Researcher: An aspartate lies on a strand of our target, a bacterial DUF1499 domain-containing protein, offering a negative charge in a site made largely of loops. The binder is an antibody Fv, numbered sequentially along each chain.

Target: MTLFAGTRPDNLGVYSGRLAPCPNSPNCVSSYSQDAQHGIASLSYDSEPKTAIRLTPRSAIANLKQIIESMPRTNIVKEEENYLYAEFTSKIMGYVDDVEFYVDEEANAIQVRSASRLGESDLGVNRERVETIREKLNELKTNT

Starting Fv: VH: QVQLQESGPGLVKPSQTLSLTCSFSGFSLSTRRTMSGWIRQPSGKGLEWLAYILDDNTKLYNPSLKSRLTISKDTSKNQVSLKITSVTAADTAVYFCARIAEEDLGYWGQGTLVTVSS VL: DIQMTQSTSSLSASVGDRVTITCRASQRINDWLAWYQQKPGKAVKLLIYYEDDLASGVPSRFSGSGSGTDYTLTISSLQQEDFATYFCQQGYPLTYTFGQGTKLEIK

Structure prediction before any mutation:
Amino acid sequence: MTLFAGTRPDNLGVYSGRLAPCPNSPNCVSSYSQDAQHGIASLSYDSEPKTAIRLTPRSAIANLKQIIESMPRTNIVKEEENYLYAEFTSKIMGYVDDVEFYVDEEANAIQVRSASRLGESDLGVNRERVETIREKLNELKTNT
Amino acid sequence: QVQLQESGPGLVKPSQTLSLTCSFSGFSLSTRRTMSGWIRQPSGKGLEWLAYILDDNTKLYNPSLKSRLTISKDTSKNQVSLKITSVTAADTAVYFCARIAEEDLGYWGQGTLVTVSS
Amino acid sequence: DIQMTQSTSSLSASVGDRVTITCRASQRINDWLAWYQQKPGKAVKLLIYYEDDLASGVPSRFSGSGSGTDYTLTISSLQQEDFATYFCQQGYPLTYTFGQGTKLEIK
């Protein structure tokens, strides 16, 4: 842990079928947010036609876990059948970002929230992280 | 080129307030995900962290000294300042300013000696 | 509260030697450890961060290693300009603490 590790938030997890909203600070992105500053597209849960076999929540979480474990300075904190929570730590100053994934079967999507514990600007890191995970998830789906 | 220059009084009498200023060039204090602050080295001793101030004005103080320390920044002058109240001979040290950024590695000034003596 | 101990305060070596400087933490610090070089009258220079990552512009003869509580800085082939004092620093827990320093003297 570093000086910038901060304190793990108390609003992590799924409550009433949703991840927590972003605060006013710009260092958070969420697939539930509608504004340009905080909004980000959900991850694909099932990109196949309705007649195709869908991924299960468990298999979607396993794919995300595999991707996150391949990325530097990560720690899987909580893993459930439809929920994954990981900490990402920045390279030099050791800022900790909390990243959550929730398989939302009703929306047919993986909802995502990525937020820094401390500071104002994250230099776009939370958005970049989610987009990197999206790319790796797409690559995994196209490879057998 | 990032440069840091400490400015201090050289000599301070016991019980007075020690004031230090660090001037930055080649770098703006409004740069995000940075912190700037002060470390000191008493003669014949190791380095002791004093305080940092972040780009968002969050202030971090060494708990053992917190009651005597005040850090501030002036972004228009590109300066970070430290005050230490009620100084004693134990505050005699070389005082360094330093800056750390996520995109760029840490930089330190050359240090300025402050002697607390009657 | 984490104490950083550099058990050797001074070390003598010759140009070309392999030099190892050690640092011990009073508890596990999860590799959040940095090494600094200090020369008189010069700004302190970051050498190594996150245990073994080389800072930009630092020669490859410098390397870091260790885990848990025991960490080392290695200079594989000592050069004349490496005469300096070396400090370790941990960023775990929330406050920064430094080792006492090891002065490297060239014979």
């Amino acid at each position: 842990m570093t000086l910038f590790a901060g304190t793990r938030p108390d609003n992590l997890g799924v409550y009433s079928g949703r991840l927590a909203p972003c605060p006013n600070s710009p260092n958070c992105v969420s697939s539930y947010s509608q504004d340009a500053q905080h909004g980000i597209a959900s991850l694909s849960y099932d990109s196949e036609p309705k007649t195709a076999i869908r991924l299960t929540p468990r298999s979607a979480i396993a794919n995300l876990k595999q991707i996150i474990e391949s990325m530097p300075r990560t720690n899987i904190v909580k893993e459930e059948e439809n929920y994954l929570y990981a900490e990402f730590t920045s390279k030099i100053m050791g800022y900790v970002d909390d990243v959550e994934f929730y398989v939302d079967e009703e929306a047919n999507a993986i909802q995502v929230r990525s937020a820094s514990r401390l500071g104002e600007s994250d230099l776009g890191v939370n958005r970049e992280r989610v987009e990197t995970i999206r790319e790796k998830l797409n690559e995994l789906k196209t490879n057998t | 080129q990032v440069q840091l220059q400490e400015s201090g009084p050289g000599l301070v009498k016991p019980s007075q307030t020690l004031s230090l200023t660090c001037s930055f060039s080649g770098f703006s204090l409004s740069t995000r995900r940075t912190m700037s602050g002060w470390i000191r080295q008493p003669s014949g001793k190791g380095l002791e962290w004093l305080a940092y101030i972040l780009d968002d004005n969050t202030k971090l103080y060494n708990p053992s000294l917190k009651s005597r320390l005040t850090i501030s920044k002036d972004t228009s002058k590109n300066q970070v300042s430290l005050k230490i109240t009620s100084v004693t001979a134990a505050d005699t040290a070389v005082y360094f300013c330093a800056r750390i950024a996520e995109e760029d590695l840490g930089y330190w000034g050359q240090g300025t000696l402050v002697t607390v003596s009657s | 509260d984490i104490q950083m101990t550099q058990s050797t305060s001074s070390l003598s070596a010759s140009v070309g030697d392999r030099v190892t400087i050690t640092c011990r933490a009073s508890q596990r610090i999860n590799d959040w450890l940095a090494w600094y070089q200090q020369k008189p009258g010069k700004a302190v220079k970051l050498l190594i961060y996150y245990e073994d990552d080389l800072a930009s512009g630092v020669p490859s003869r410098f390397s870091g290693s260790g885990s848990g509580t025991d960490y080392t800085l290695t200079i594989s082939s000592l050069q004349q300009e490496d005469f300096a004092t070396y400090f370790c620093q941990q960023g775990y827990p929330l406050t920064y603490t430094f080792g006492q320093g090891t002065k490297l003297e060239i014979k």

How do they meet?

Modeller: Heavy Arg33 pairs with that aspartate, target Asp97. Heavy Glu102 holds the target's Ser90 to Met93 stretch, and both chains meet its N-terminus. All structures and binding effects here come from computation, not experiment.

Researcher: What does heavy Arg33Gly/Met35Ala/Glu103Tyr do?

Modeller: Besides its salt bridge, Arg33 hydrogen-bonds to target Ser116 and the Ser121 backbone and lies against Tyr95, Asp122 and Leu123. Met35 covers target Leu3, Phe4 and Met93, while Glu103 grazes target Leu123. The variant is computed to be unfavorable, so the start remains the incumbent. No reliable pose emerges, though losing the arginine's bonds plausibly contributes.

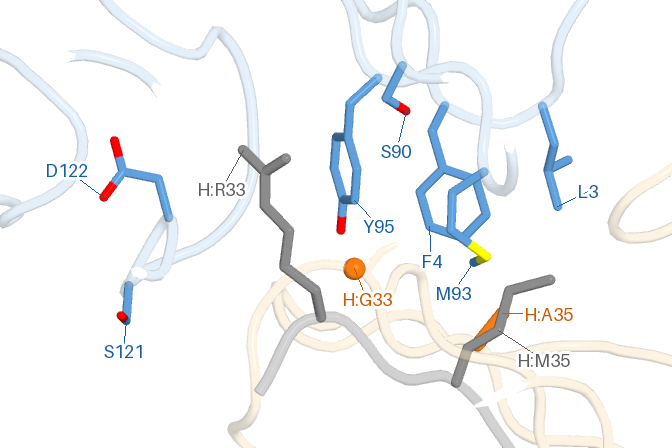
Heavy Arg33Gly/Met35Ala near target Phe4, Met93 and Tyr95, with old side chains gray, new ones orange and target residues blue. These views use one predicted model apiece and draw its polar contacts as dashes; the text follows the consensus of the predictions, so the two can differ.

Researcher: And heavy Arg32Ala with light Pro93Gly?

Modeller: Arg32 rests on target Ser121 and Leu123, and Pro93 skims target Met1 to Leu3. The calculation favors this pair, which becomes the incumbent. Ala32 keeps those contacts, Gly93 stays marginal, and heavy Arg33 loses its bond to target Ser121. The contacts leave the gain unexplained.

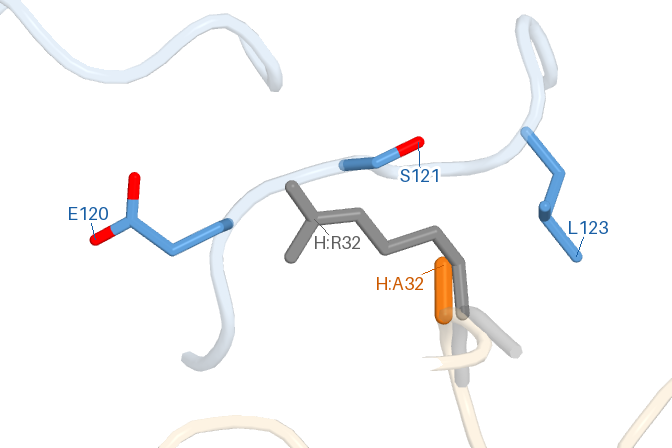
Heavy Arg32Ala beside target Glu120, Ser121 and Leu123.

Researcher: What about heavy Met35Trp/Asp56Thr with light Gly93Asn?

Modeller: Met35 now touches target Phe4 and Met93, Asp56 hydrogen-bonds to the target's Gly119 backbone, and Gly93 brushes target Met1 and Leu3. This variant is inferior by the score. Trp35 gains no partners, Asn93 remains peripheral, Thr56 lacks the hydrogen bond, and heavy Leu60 leaves target Phe4. Either loss could matter.

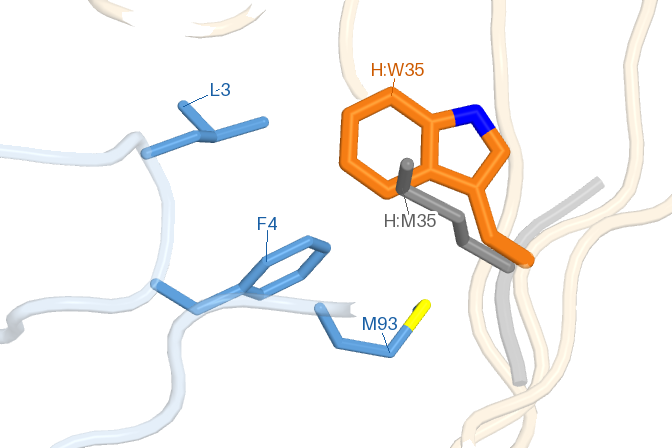
Heavy Met35Trp beside target Leu3, Phe4 and Met93.

Researcher: How does heavy Glu102Tyr with light Tyr49Thr fare?

Modeller: Glu102 hydrogen-bonds to target Ser90 and the backbone of Lys91, Ile92 and Met93. Tyr49, in the framework, leans on target Lys91 and Ile92. By the model, the variant is less likely to bind. Its placement is uncertain, but tyrosine probably cannot gather backbone amides as a compact carboxylate does.

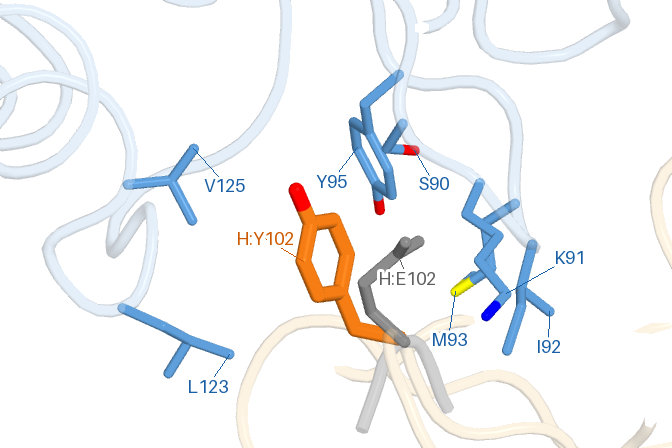
Heavy Glu102Tyr near target Ser90 through Met93.

Researcher: And heavy Asp56Gly with light Asp53His/Gly93Asp?

Modeller: Asp56 bonds to target Gly119, Asp53 forms a salt bridge with target Lys91, and Gly93 grazes the target's N-terminus. The calculation strongly disfavors this combination. There is no dependable structure, though removing both anchoring carboxylates may be responsible.

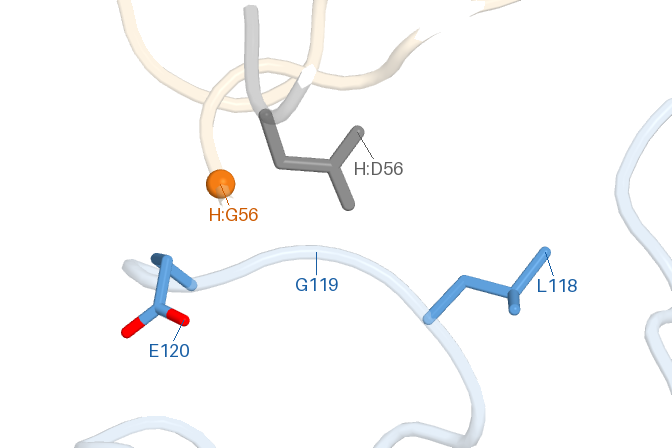
Heavy Asp56Gly beside target Leu118, Gly119 and Glu120.

Researcher: What happens with heavy Arg33Gln and light Asp53Thr?

Modeller: The old residues pair with target Asp97 and Lys91, respectively. The variant is far inferior by the score. Its pose is unresolved, but neutral side chains cannot form those salt bridges, a likely cost.

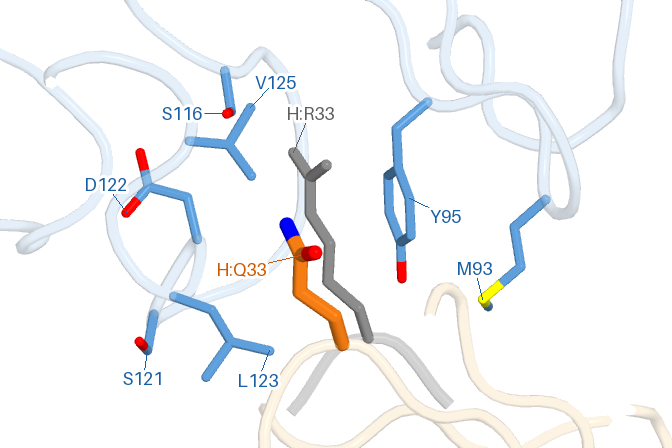
Heavy Arg33Gln near target Tyr95, Ser116 and Asp122.

Researcher: And heavy Arg33Met/Glu103Tyr?

Modeller: Arg33 bonds to target Asp97 and Ser116, and Glu103 now rests on target Leu123. Together the substitutions are computed to be unfavorable. Met33 retains target Tyr95 and Asp122 but loses Leu123 and the polar bonds, while Tyr103 simply keeps target Leu123. Apparently nothing offsets the losses.

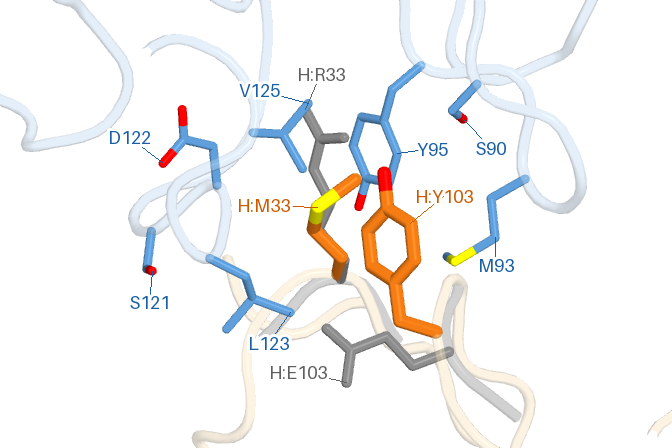
Heavy Arg33Met/Glu103Tyr near target Tyr95, Asp122 and Leu123.

Researcher: What of heavy Ala32Pro/Arg33Met?

Modeller: Ala32 touches target Ser121 and Leu123, next to the arginine that reaches target Asp97. This pair is disfavored by the calculation. No trustworthy pose results; proline may distort CDR-H1 while methionine gives up the charge.

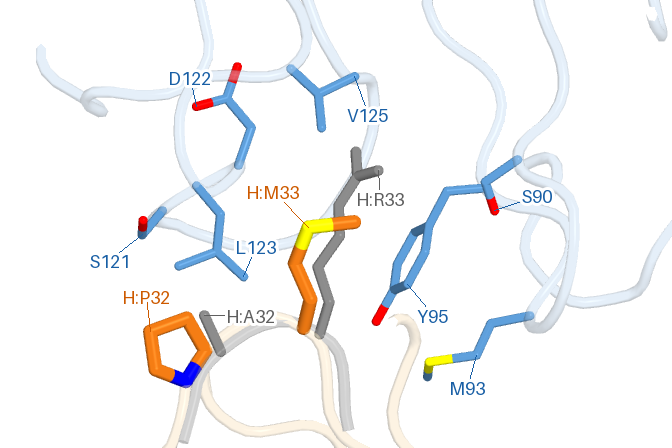
Heavy Ala32Pro/Arg33Met near target Tyr95, Ser121 and Leu123.

Researcher: And heavy Ala32Leu with light Trp32Gln?

Modeller: The alanine sits against target Ser121 and Leu123, and the tryptophan spans target Thr2, Thr89, Lys91 and Gly94. Binding is much less likely, by the model. With the geometry unsettled, crowding by leucine and loss of the aromatic face are both possible causes.

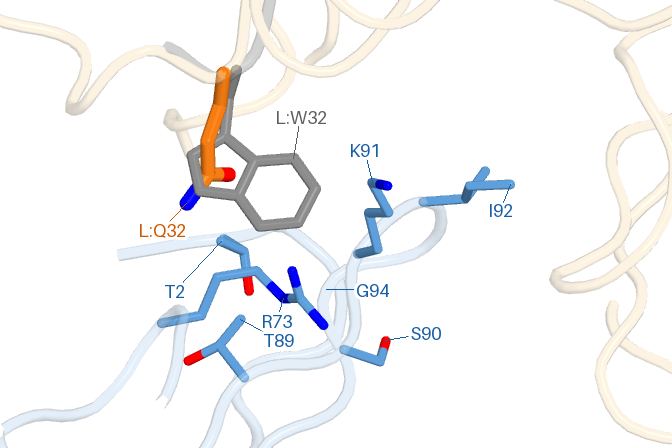
Light Trp32Gln near target Thr2, Thr89, Lys91 and Gly94.

Researcher: How about light Trp32Ala/Thr95Pro?

Modeller: Trp32 covers that same patch, whereas Thr95 scarcely reaches target Leu3. The result is inferior by the score. It cannot be placed reliably, but alanine may leave the patch bare, and proline may reshape CDR-L3.

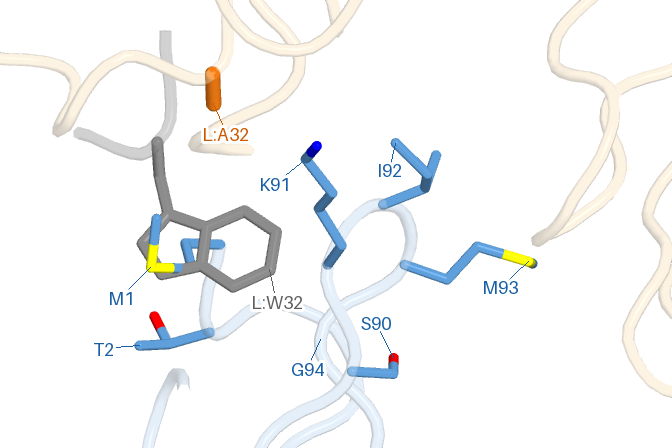
Light Trp32Ala near target Thr2, Lys91 and Gly94.

Researcher: And heavy Arg33Tyr with light Asp53Gly/Tyr96Phe?

Modeller: Arg33 and Asp53 pair with target Asp97 and Lys91, and Tyr96 contacts target Leu3. These substitutions are computed to be highly unfavorable. The new contacts are unclear, though forfeiting both salt bridges is again a plausible reason.

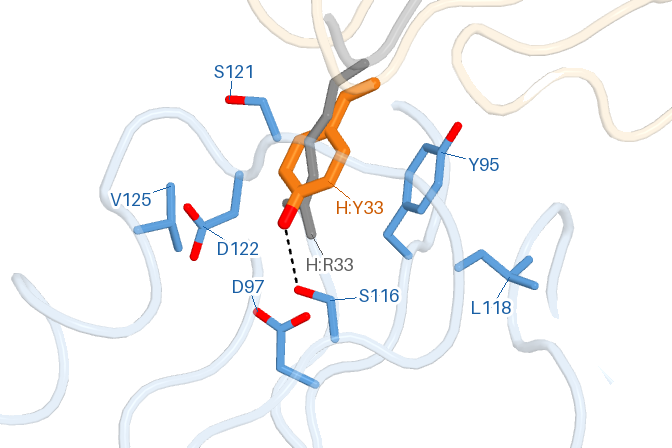
Heavy Arg33Tyr near target Tyr95, Asp97 and Ser116.

Researcher: What does heavy Arg33Met/Met35Ala with light Trp32Phe give?

Modeller: Arg33 bonds to target Asp97 and Ser116, Met35 meets target Phe4 and Met93, and Trp32 covers the patch around target Thr89. The variant is superior by the score and becomes the incumbent. Met33 keeps the arginine's packing without its bonds, Ala35 retains target Phe4, and Phe32 retains target Thr2, Thr89 and Gly94. Heavy Tyr52, Leu54 and Asp56 newly reach target Phe4, Leu118 and Glu120, respectively. Smaller side chains may let CDR-H2 settle closer, though no single substitution can be credited.

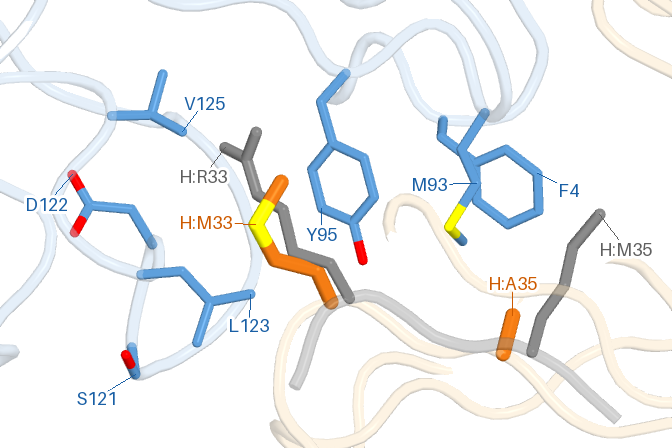
Heavy Arg33Met/Met35Ala near target Phe4, Met93 and Tyr95.

Researcher: And heavy Ala32Arg with light Tyr49Trp/Leu94Ile?

Modeller: Ala32 touches target Ser121 and Leu123, Tyr49 target Ile92, and Leu94 target Met1. The calculation heavily disfavors this variant. Arg32 lets go of target Leu123, Trp49 keeps target Ile92, and Ile94 only brushes target Met1 and Leu3. Looser packing may contribute, but hardly explains so large a drop.

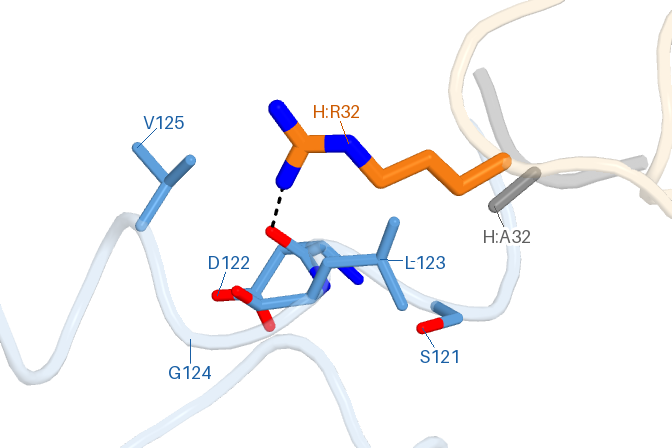
Heavy Ala32Arg beside target Ser121, Asp122 and Leu123.

Researcher: What about heavy Met33Arg/Glu103Tyr?

Modeller: Met33 lies against target Tyr95, Asp122 and Leu123, and Glu103 against that same leucine. This variant is more likely to bind, by the model, and takes over as incumbent. Arg33 regains its bonds to target Asp97 and Ser116, and Tyr103 covers target Leu123 and Val125, although heavy Ile100 loses target Ile92. The restored bonds probably help, but the tyrosine's share is never isolated.

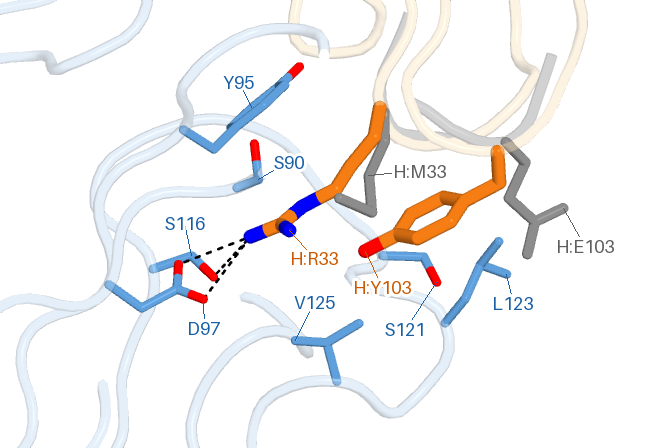
Heavy Met33Arg/Glu103Tyr near target Asp97, Ser116, Leu123 and Val125.

Researcher: And heavy Leu60Trp with light Tyr50Glu/Gly91Tyr?

Modeller: Leu60 contacts target Leu3 and Phe4, Tyr50 lies along target Arg73 and Lys91, and Gly91 skims target Thr2 and Leu3. By the score, the variant is far inferior. Trp60 and heavy Tyr52 lose target Phe4, Glu50 loses target Arg73, and light Phe32 leaves target Thr89 and Gly94. Tyr91 makes only glancing contact. Added bulk may pry the surfaces apart.

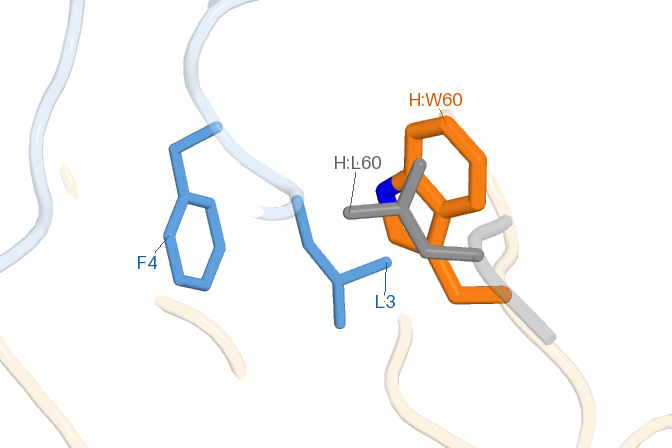
Heavy Leu60Trp beside target Leu3 and Phe4.

Researcher: Which design stands best overall?

Modeller: The incumbent carrying heavy Arg32Ala/Met35Ala/Glu103Tyr and light Trp32Phe/Pro93Gly. It is far superior to the start by the score, and its interface is confidently predicted.

Its sequence: VH: QVQLQESGPGLVKPSQTLSLTCSFSGFSLSTARTASGWIRQPSGKGLEWLAYILDDNTKLYNPSLKSRLTISKDTSKNQVSLKITSVTAADTAVYFCARIAEYDLGYWGQGTLVTVSS VL: DIQMTQSTSSLSASVGDRVTITCRASQRINDFLAWYQQKPGKAVKLLIYYEDDLASGVPSRFSGSGSGTDYTLTISSLQQEDFATYFCQQGYGLTYTFGQGTKLEIK

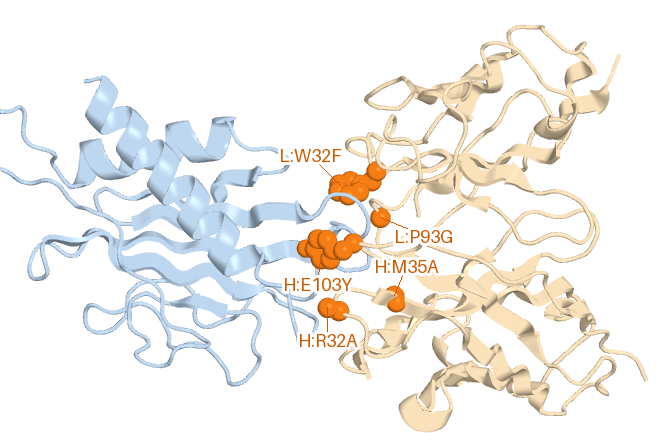
The whole final complex, with the target pale blue, the binder pale orange and side chains that differ from the start as orange spheres.

Researcher: What does this target want from a binder?

Modeller: The predictions favor polar anchors: heavy Arg33 for target Asp97 and Ser116, heavy Glu102 for the target backbone after Ser90, heavy Asp56 for target Gly119, and light Asp53 for target Lys91. Methionine at heavy 33 is tolerated in one combination.

Around these, they favor nonpolar packing: heavy Tyr52, heavy Leu60 and light Tyr96 on target Leu3 and Phe4, an aromatic ring at light 32 over target Thr89 and Gly94, and heavy Tyr103 on target Leu123 and Val125. Small residues appear to suit heavy 32, heavy 35 and light 93.

They argue against dropping both salt bridges, removing the light 32 ring, or crowding the target's N-terminus. Because the substitutions come in groups, each preference remains an inference.